Target, pilus assembly protein PilZ from Betaproteobacteria: MSGNILKVGFSNKNELAKAYIKQFKNGGIFVLDNHTLELGDEVFLIISLPEGNEPLAISGKVFWVSPSSAVGYRAGIGVQFNADRAGQDARSRIEVMLGGLLQNNMLEYYTF
Starting binder, a nanobody: EVQLVESGGGLVQAGGSLRLSCVASGITLSDYPFAWYRQPPGNERDWVATIDKSRTLYADSVKGRFTVSRDNAKNTLYLQMNSLEPEDTATYYCWDFQANIWGQGTLVTVSS

Backbone model:
Amino acid sequence: MSGNILKVGFSNKNELAKAYIKQFKNGGIFVLDNHTLELGDEVFLIISLPEGNEPLAISGKVFWVSPSSAVGYRAGIGVQFNADRAGQDARSRIEVMLGGLLQNNMLEYYTF
Amino acid sequence: EVQLVESGGGLVQAGGSLRLSCVASGITLSDYPFAWYRQPPGNERDWVATIDKSRTLYADSVKGRFTVSRDNAKNTLYLQMNSLEPEDTATYYCWDFQANIWGQGTLVTVSS
């Protein structure tokens, strides 16, 4: 393996909310674009949060692969955070930051 | 609009087998990933398995006993459950992550 490091950044809370996957047991992040990663692959995420000073560095596993051929859907992968301390802390920090955005039936939830 | 309809649930004796179906409409199953979740009585929904075009990933609690497959001609996702245990008792759902759509669920009761 060439090291499965994924760097992803979010400029504002709305963009983070679009990518956050609350339905994953330990929380997760959808990484856009067509990657070579496959379901079950282990990854290391470096996540730059809005207004954050230091990126989150966490281990995760690919739990979702959306193909580029799906009409109307975004190509990308869903990465579930591991159930370790770093993953739990990241989940907590993201969910606190997003707050009410997690509960809204806004446009981004309709398309996601 | 995407719709998912689960069926095939029922009462089964421990050690038995059951096959669940999830019929999709409004989306073509071929390359698109889907997941099975289950909700035991009085508990939260818990992930069971995810399938995409090339791989299937299973929860440790069901690995070796459950198999996910799909029939693209019938636009149907299957969950074959073998060696059932009372702990498998739950309402089973299929789930489309990007449309955020759940089916109505089908109840599986495993008696000891």
């Amino acid at each position: 393996m060439s090291g499965n490091i994924l760097k992803v950044g979010f400029s504002n809370k709305n963009e983070l909310a679009k990518a956050y996957i609350k339905q994953f047991k330990n929380g997760g992040i959808f990484v856009l674009d067509n990657h070579t990663l496959e379901l079950g692959d282990e990854v290391f995420l470096i996540i730059s949060l809005p207004e954050g000073n230091e990126p989150l560095a966490i281990s995760g596993k690919v739990f979702w692969v959306s193909p580029s051929s799906a009409v109307g859907y975004r190509a990308g992968i869903g990465v579930q955070f591991n159930a370790d301390r770093a993953g739990q802390d990241a989940r907590s920090r993201i969910e606190v930051m997003l707050g009410g955005l997690l509960q809204n039936n806004m446009l981004e939830y309709y398309t996601f | 609009e995407v719709q998912l309809v689960e069926s095939g649930g029922g009462l089964v004796q421990a050690g038995g087998s059951l096959r669940l179906s999830c019929v999709a409409s409004g989306i073509t199953l071929s390359d698109y990933p889907f997941a099975w979740y289950r909700q035991p009585p009085g508990n939260e929904r818990d992930w069971v398995a995810t399938i995409d075009k090339s791989r299937t990933l299973y929860a440790d609690s069901v690995k070796g006993r459950f198999t996910v497959s799909r029939d693209n001609a019938k636009n149907t996702l299957y969950l074959q459950m073998n060696s059932l245990e009372p702990e498998d008792t739950a309402t089973y759902y299929c789930w489309d992550f990007q449309a955020n759509i759940w089916g109505q669920g089908t109840l599986v009761t495993v008696s000891s």

Nothing here has been measured in the laboratory: the structures and the outcomes alike are computed predictions. Residues are numbered sequentially along each chain, not by an antibody scheme.

The site on the target is mostly greasy. Strand residues F63, W64 and V65 form its middle, with L39, I21, F30 and F112 around them. Polar groups sit among these: Q23 and K25, the acidic pair E38 and D41, and Y73. In the starting model, binder W95 and F97 (CDR3) and Y32 and P33 (CDR1) pack on target W64, while binder R55 (CDR2) pairs with target E38 and D41. Each problem below changes the working design, meaning the best one so far.

What does P33→R/W95→G do to the starting nanobody? P33, in CDR1, packs on target W64 and V65. W95, in CDR3, packs on target Q23 and W64.

Prediction: the pair is expected to hurt, and the starting design stays. The model gives neither new residue a reliable position. A likely factor is that glycine has no side chain to replace the broad tryptophan ring.

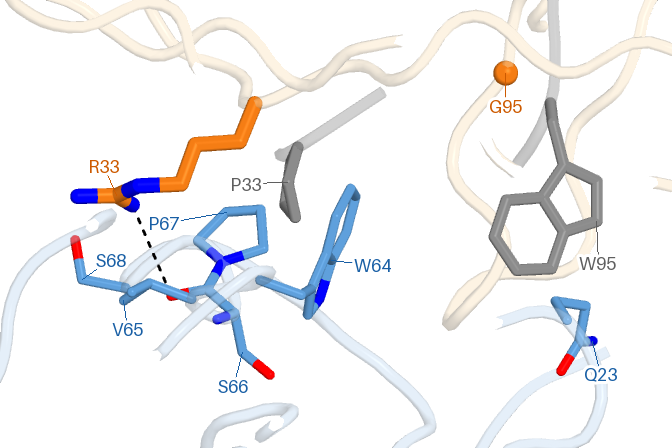
Close-up of P33→R/W95→G with target Q23, W64, V65, S66, P67 and S68; old side chains are gray, new ones orange and target residues blue. The close-ups each come from a single predicted structure, whose polar contacts are dashed; the text goes by what most predictions agree on, which may be fewer bonds.

Suppose the mutations are A35→E/W95→F/F97→P. A35 (CDR1) only grazes target W64, W95 packs on target Q23 and W64, and F97 (CDR3) packs on target I21, F30 and W64. Is the design better?

Prediction: far inferior by the score, so nothing is carried forward. No trustworthy placement emerges for the three residues. Proline probably cannot replace the aromatic surface that F97 offers this greasy pocket.

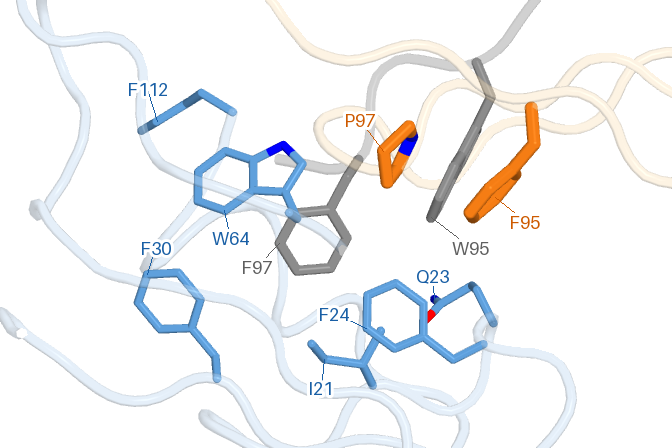
Close-up of F97→P/W95→F with target I21, Q23, F24, F30, W64 and F112.

How does the working design respond to F34→L/D96→R/F97→Y? F34 (CDR1) has slight contact with target W64, D96 (CDR3) hydrogen-bonds to target Y73, and F97 packs on target I21, F30 and W64.

Prediction: binding is weaker, and the mutations are dropped. The new contacts cannot be read with confidence. One plausible cost is the reversed charge at position 96, where the aspartate had a hydrogen bond.

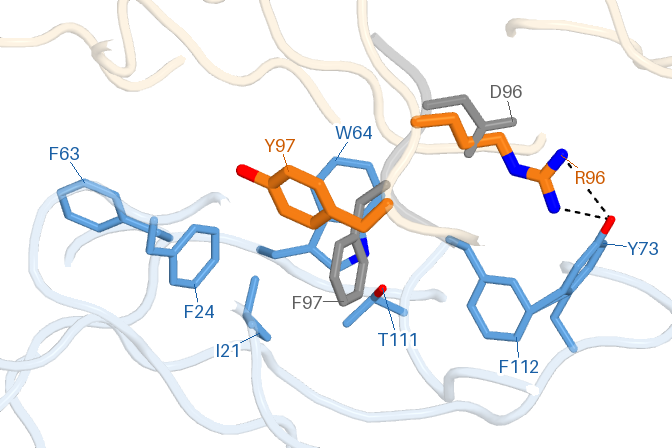
Close-up of F97→Y/D96→R with target I21, F24, F63, W64, Y73, T111 and F112.

Now take Y32→R/T56→R/F97→T. Y32 (CDR1) packs on target W64, A70 and Y73, T56 (CDR2) merely brushes target L39, and F97 fills the same greasy pocket as before. What follows?

Prediction: these mutations are expected to hurt badly, and the working design is unchanged. The interface is not modelled confidently. Small, polar threonine is probably a poor stand-in for phenylalanine among target I21, F30 and W64.

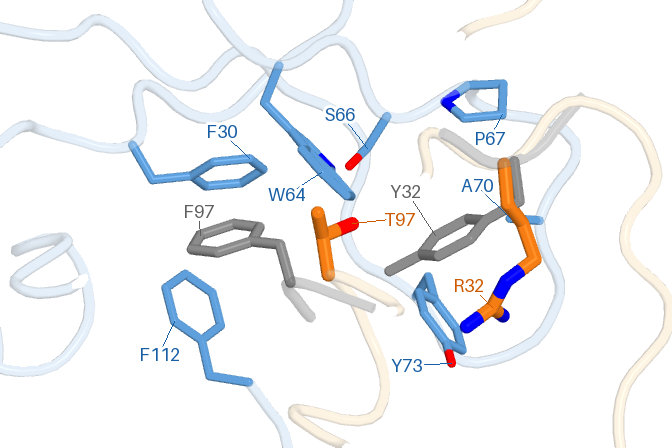
Close-up of F97→T/Y32→R, laid onto the earlier design's pose, with target F30, W64, S66, P67, A70, Y73 and F112.

What if A35→Y/F97→M/Q98→P go in together? A35 has little contact with target W64, and F97 packs on target I21, F30 and W64. Q98 (CDR3) packs on target Y73 and hydrogen-bonds to target S66 and to the backbones of R74 and F112.

Prediction: much stronger binding; all three mutations are carried forward. The binder's pose shifts. Y35 packs on target F63 and its side chain hydrogen-bonds to that residue's backbone, M97 packs on target F24 and W64, and P98 packs on target W64 and Y73. In exchange, Q98's hydrogen bonds go, T50 and W95 lose target W64, and L57 loses target F63. Tyrosine's ring and hydroxyl may help where alanine offered little, but the three shares cannot be separated.

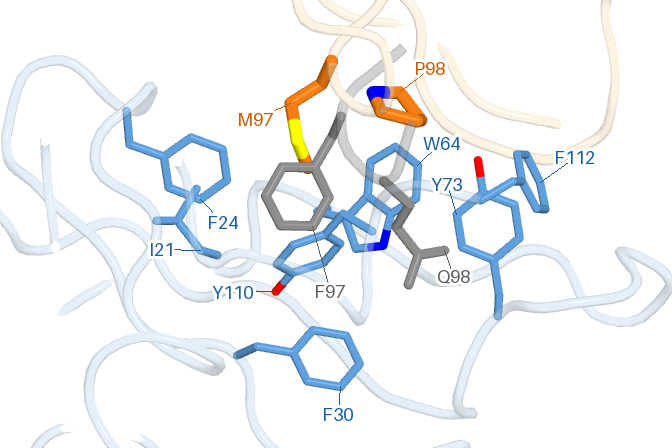
Close-up of F97→M/Q98→P with target I21, F24, F30, W64, Y73, Y110 and F112.

In this new pose P33 packs on target L39 and W64, while K53 (CDR2) lies only loosely near target S68. Does P33→I/K53→Q improve matters?

Prediction: far inferior by the score; both are discarded. Neither residue is placed with confidence. Isoleucine is greasy too, so the contacts do not explain the size of the loss.

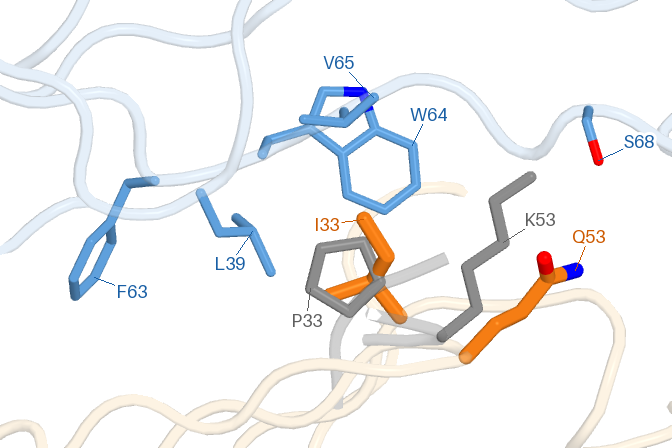
Close-up of P33→I/K53→Q with target L39, F63, W64, V65 and S68.

Consider D31→Y/I51→L/P98→I. D31 (CDR1) packs on target P67, I51 (CDR2) hardly meets target L39, and P98 packs on target W64 and Y73. Which way does the design move?

Prediction: binding is much weaker, and the working design stands. The model is unsure of the whole arrangement. Since isoleucine is also hydrophobic, greasiness alone may not be what position 98 supplies.

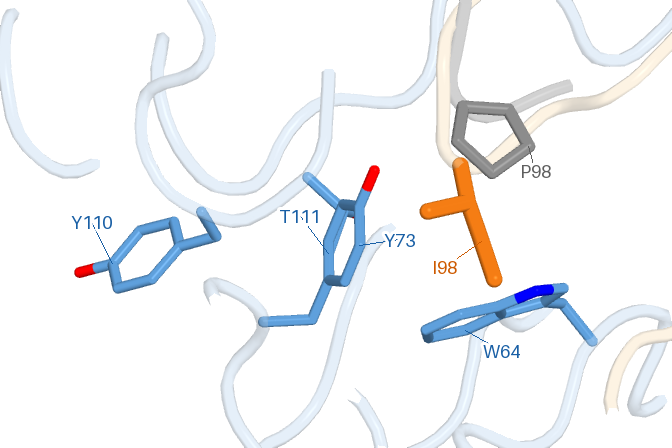
Close-up of P98→I with target W64, Y73, Y110 and T111.

Next come Y32→F/T50→D/R55→E. Y32 packs on target W64 and P67, and T50 (CDR2) on target L39. R55 packs on target E38 and L39, forms salt bridges with E38 and D41, and hydrogen-bonds to the L39 backbone. What is the effect?

Prediction: expected to hurt severely, so none is kept. No dependable contacts are modelled. Glutamate at 55 would face two target acids, and like charges repel.

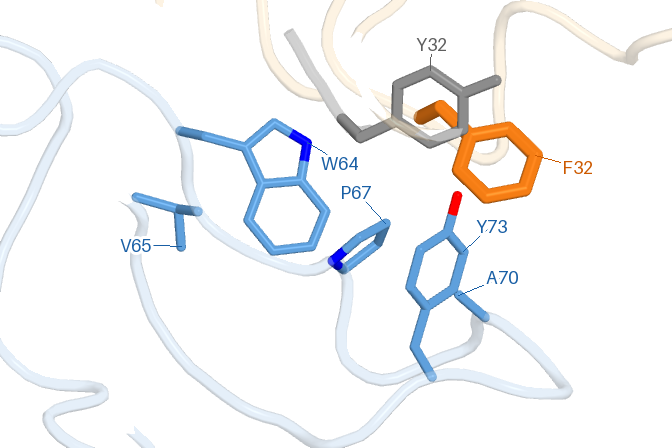
Close-up of Y32→F with target W64, V65, P67, A70 and Y73.

Can Y35→Q/L57→W serve the site better? Y35 packs on target F63 and hydrogen-bonds to its backbone; L57 (CDR2) packs on target L39 and G40.

Prediction: far inferior by the score, and both original residues remain. The new side chains have no settled position. Glutamine can still hydrogen-bond but lacks the ring that packs on F63, a probable part of the loss.

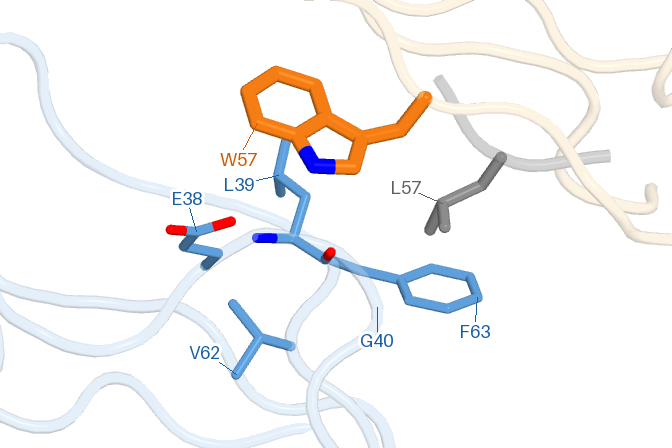
Close-up of L57→W with target E38, L39, G40, V62 and F63.

How does D31→K/Y35→A/R55→K fare? D31 touches target P67, Y35 holds target F63, and R55 makes its salt bridges to target E38 and D41.

Prediction: much weaker binding; the working design is retained. The modelled contacts are unreliable. Lysine keeps the positive charge at 55, so the loss of Y35's ring and hydroxyl may matter more, though the set does not separate them.

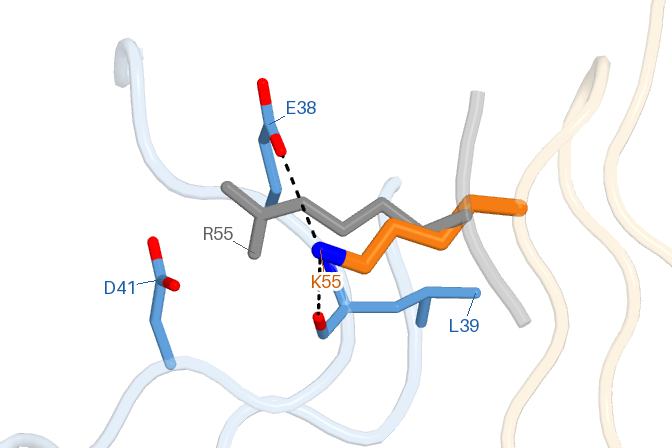
Close-up of R55→K with target E38, L39 and D41.

What changes with T50→V/P98→G? T50 packs on target L39, and P98 on target W64 and Y73.

Prediction: the pair is expected to hurt greatly and is not adopted. Here the contacts are readable. V50 still packs on target L39, but G98 only skims W64 and Y73. Y37 gains a hydrogen bond to the target Q23 backbone and D46 packs on target K25, without rescuing the design. Glycine's missing side chain is a likely contributor.

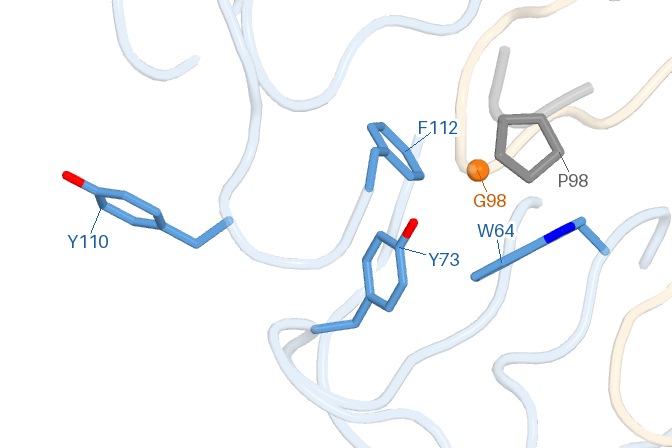
Close-up of P98→G with target W64, Y73, Y110 and F112.

Try R55→P/L57→I/P98→K. R55 anchors to target E38 and D41, L57 packs on target L39 and G40, and P98 sits against target W64 and Y73. Better or worse?

Prediction: far inferior by the score, leaving the working design as it is. The model commits to no clear arrangement. Proline at 55 carries no charge to pair with the target's acids, which probably costs binding.

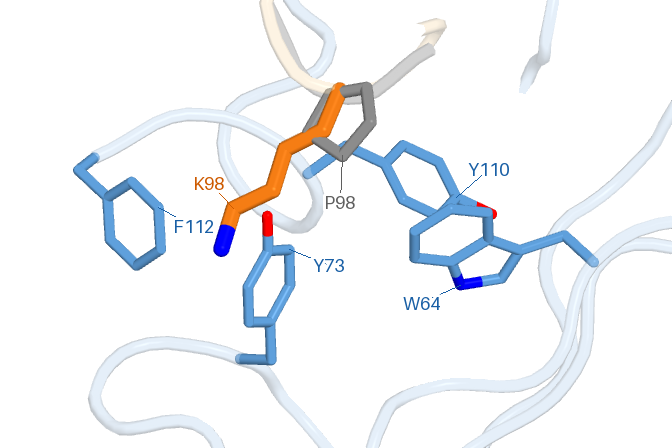
Close-up of P98→K, laid onto the earlier design's pose, with target W64, Y73, Y110 and F112.

What happens when three contact residues are trimmed, as P33→A/T50→S/P98→A? P33 packs on target L39 and W64, T50 on target L39, and P98 on target W64 and Y73.

Prediction: binding is much weaker, and the original three stay. Their replacements are not confidently positioned. Each is smaller, so less surface for packing is a reasonable inference.

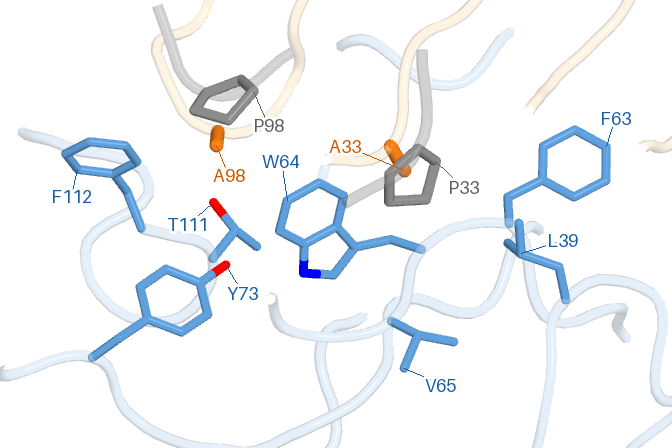
Close-up of P98→A/P33→A with target L39, F63, W64, V65, Y73, T111 and F112.

Is Y35→I/S54→F a useful change? Y35 packs on target F63 and hydrogen-bonds to its backbone, while S54 (CDR2) has only a marginal contact with target E38.

Prediction: expected to hurt strongly; neither is carried on. The resulting pose is not trustworthy. Isoleucine's side chain cannot hydrogen-bond, so that link to F63 is probably lost.

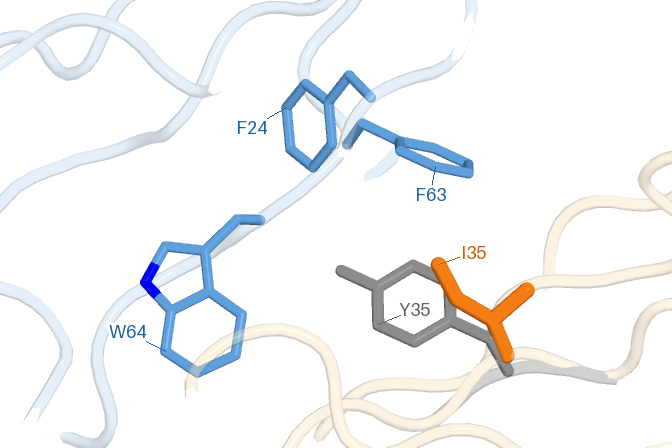
Close-up of Y35→I, laid onto the earlier design's pose, with target F24, F63 and W64.

Take D52→G/N100→D. D52 (CDR2) packs on target L39; N100 (CDR3) just reaches target Q23. Does the design gain?

Prediction: superior by the score, and both mutations join the working design. G52 now only grazes target L39, and D100 touches Q23 as lightly as before. Nearby, W95 picks up target F24, and M97 packs on target Q23 and hydrogen-bonds to it through its own backbone. Removing a charge beside greasy L39 may help, but the pair is not separated.

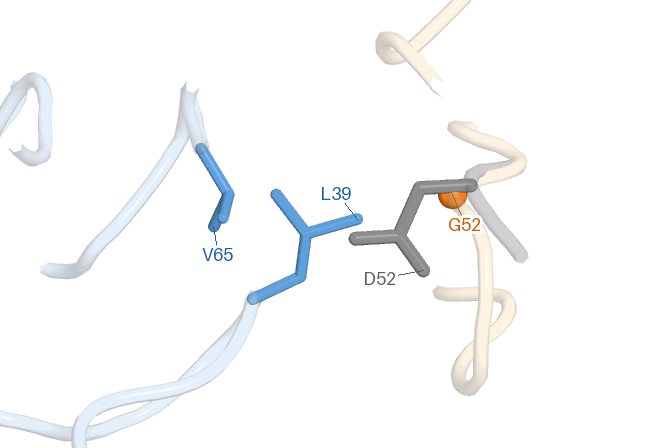
Close-up of D52→G with target L39 and V65.

Finally, what of Y32→R/K53→G? Y32 packs on target W64 and P67, and K53 has a faint contact with target S68.

Prediction: binding is stronger, and both are carried forward. R32 keeps target W64 and P67 and adds F112, whereas G53 has no steady contact. D31 now packs on target S68 and hydrogen-bonds to its backbone, and M97 reaches target I21; P33 gives up target L39 and W95 gives up F24. Arginine's length may explain the added reach, though K53→G could share the credit.

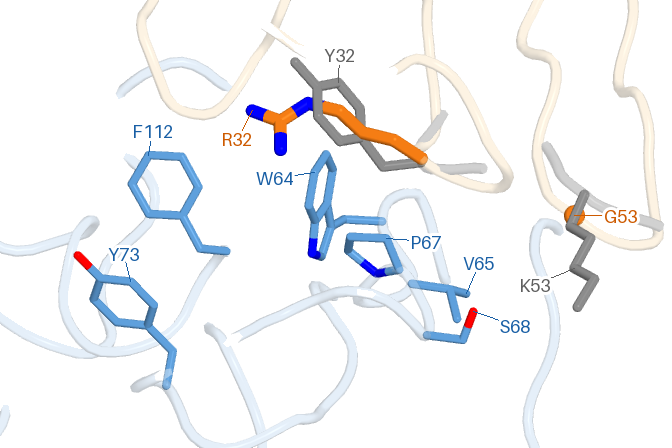
Close-up of Y32→R/K53→G with target W64, V65, P67, S68, Y73 and F112.

The best design carries Y32→R/A35→Y/D52→G/K53→G/F97→M/Q98→P/N100→D, and its predicted binding is far stronger than the start's.

Final binder: EVQLVESGGGLVQAGGSLRLSCVASGITLSDRPFYWYRQPPGNERDWVATIGGSRTLYADSVKGRFTVSRDNAKNTLYLQMNSLEPEDTATYYCWDMPADIWGQGTLVTVSS

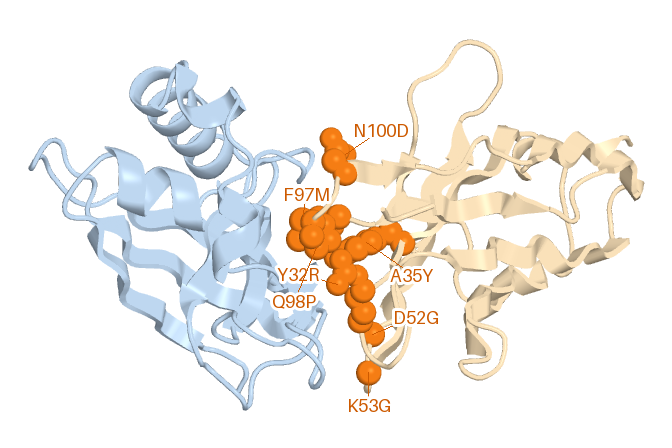
The whole final complex, with the target pale blue, the binder pale orange and the side chains that differ from the start shown as orange spheres.

What does this target want from a binder? The predictions favor a greasy, well-fitted core with charge at its edge. Position 35 suits tyrosine, which both packs on target F63 and hydrogen-bonds to its backbone; glutamine, alanine and isoleucine all appear in losing sets. Position 98 suits proline against target W64, and isoleucine, glycine, lysine and alanine all fare badly there. At 97, methionine sits well among target I21, Q23, F24 and W64.

At 55, arginine is favored opposite target E38 and D41; glutamate, proline and even lysine come with large losses. P33, T50 and L57 are best left alone, as no replacement tried there is in a winning set. Aspartate at 31 ends up bonded to target S68, and tyrosine or lysine there accompanies losses. Glycine is tolerated at 52 and 53, where contact is slight in the final model.

Position 32 warns against simple rules: arginine is in a losing set in the first pose and a winning one in the later pose. Every design here changes more than one residue, so these preferences are leads to test singly, not settled causes.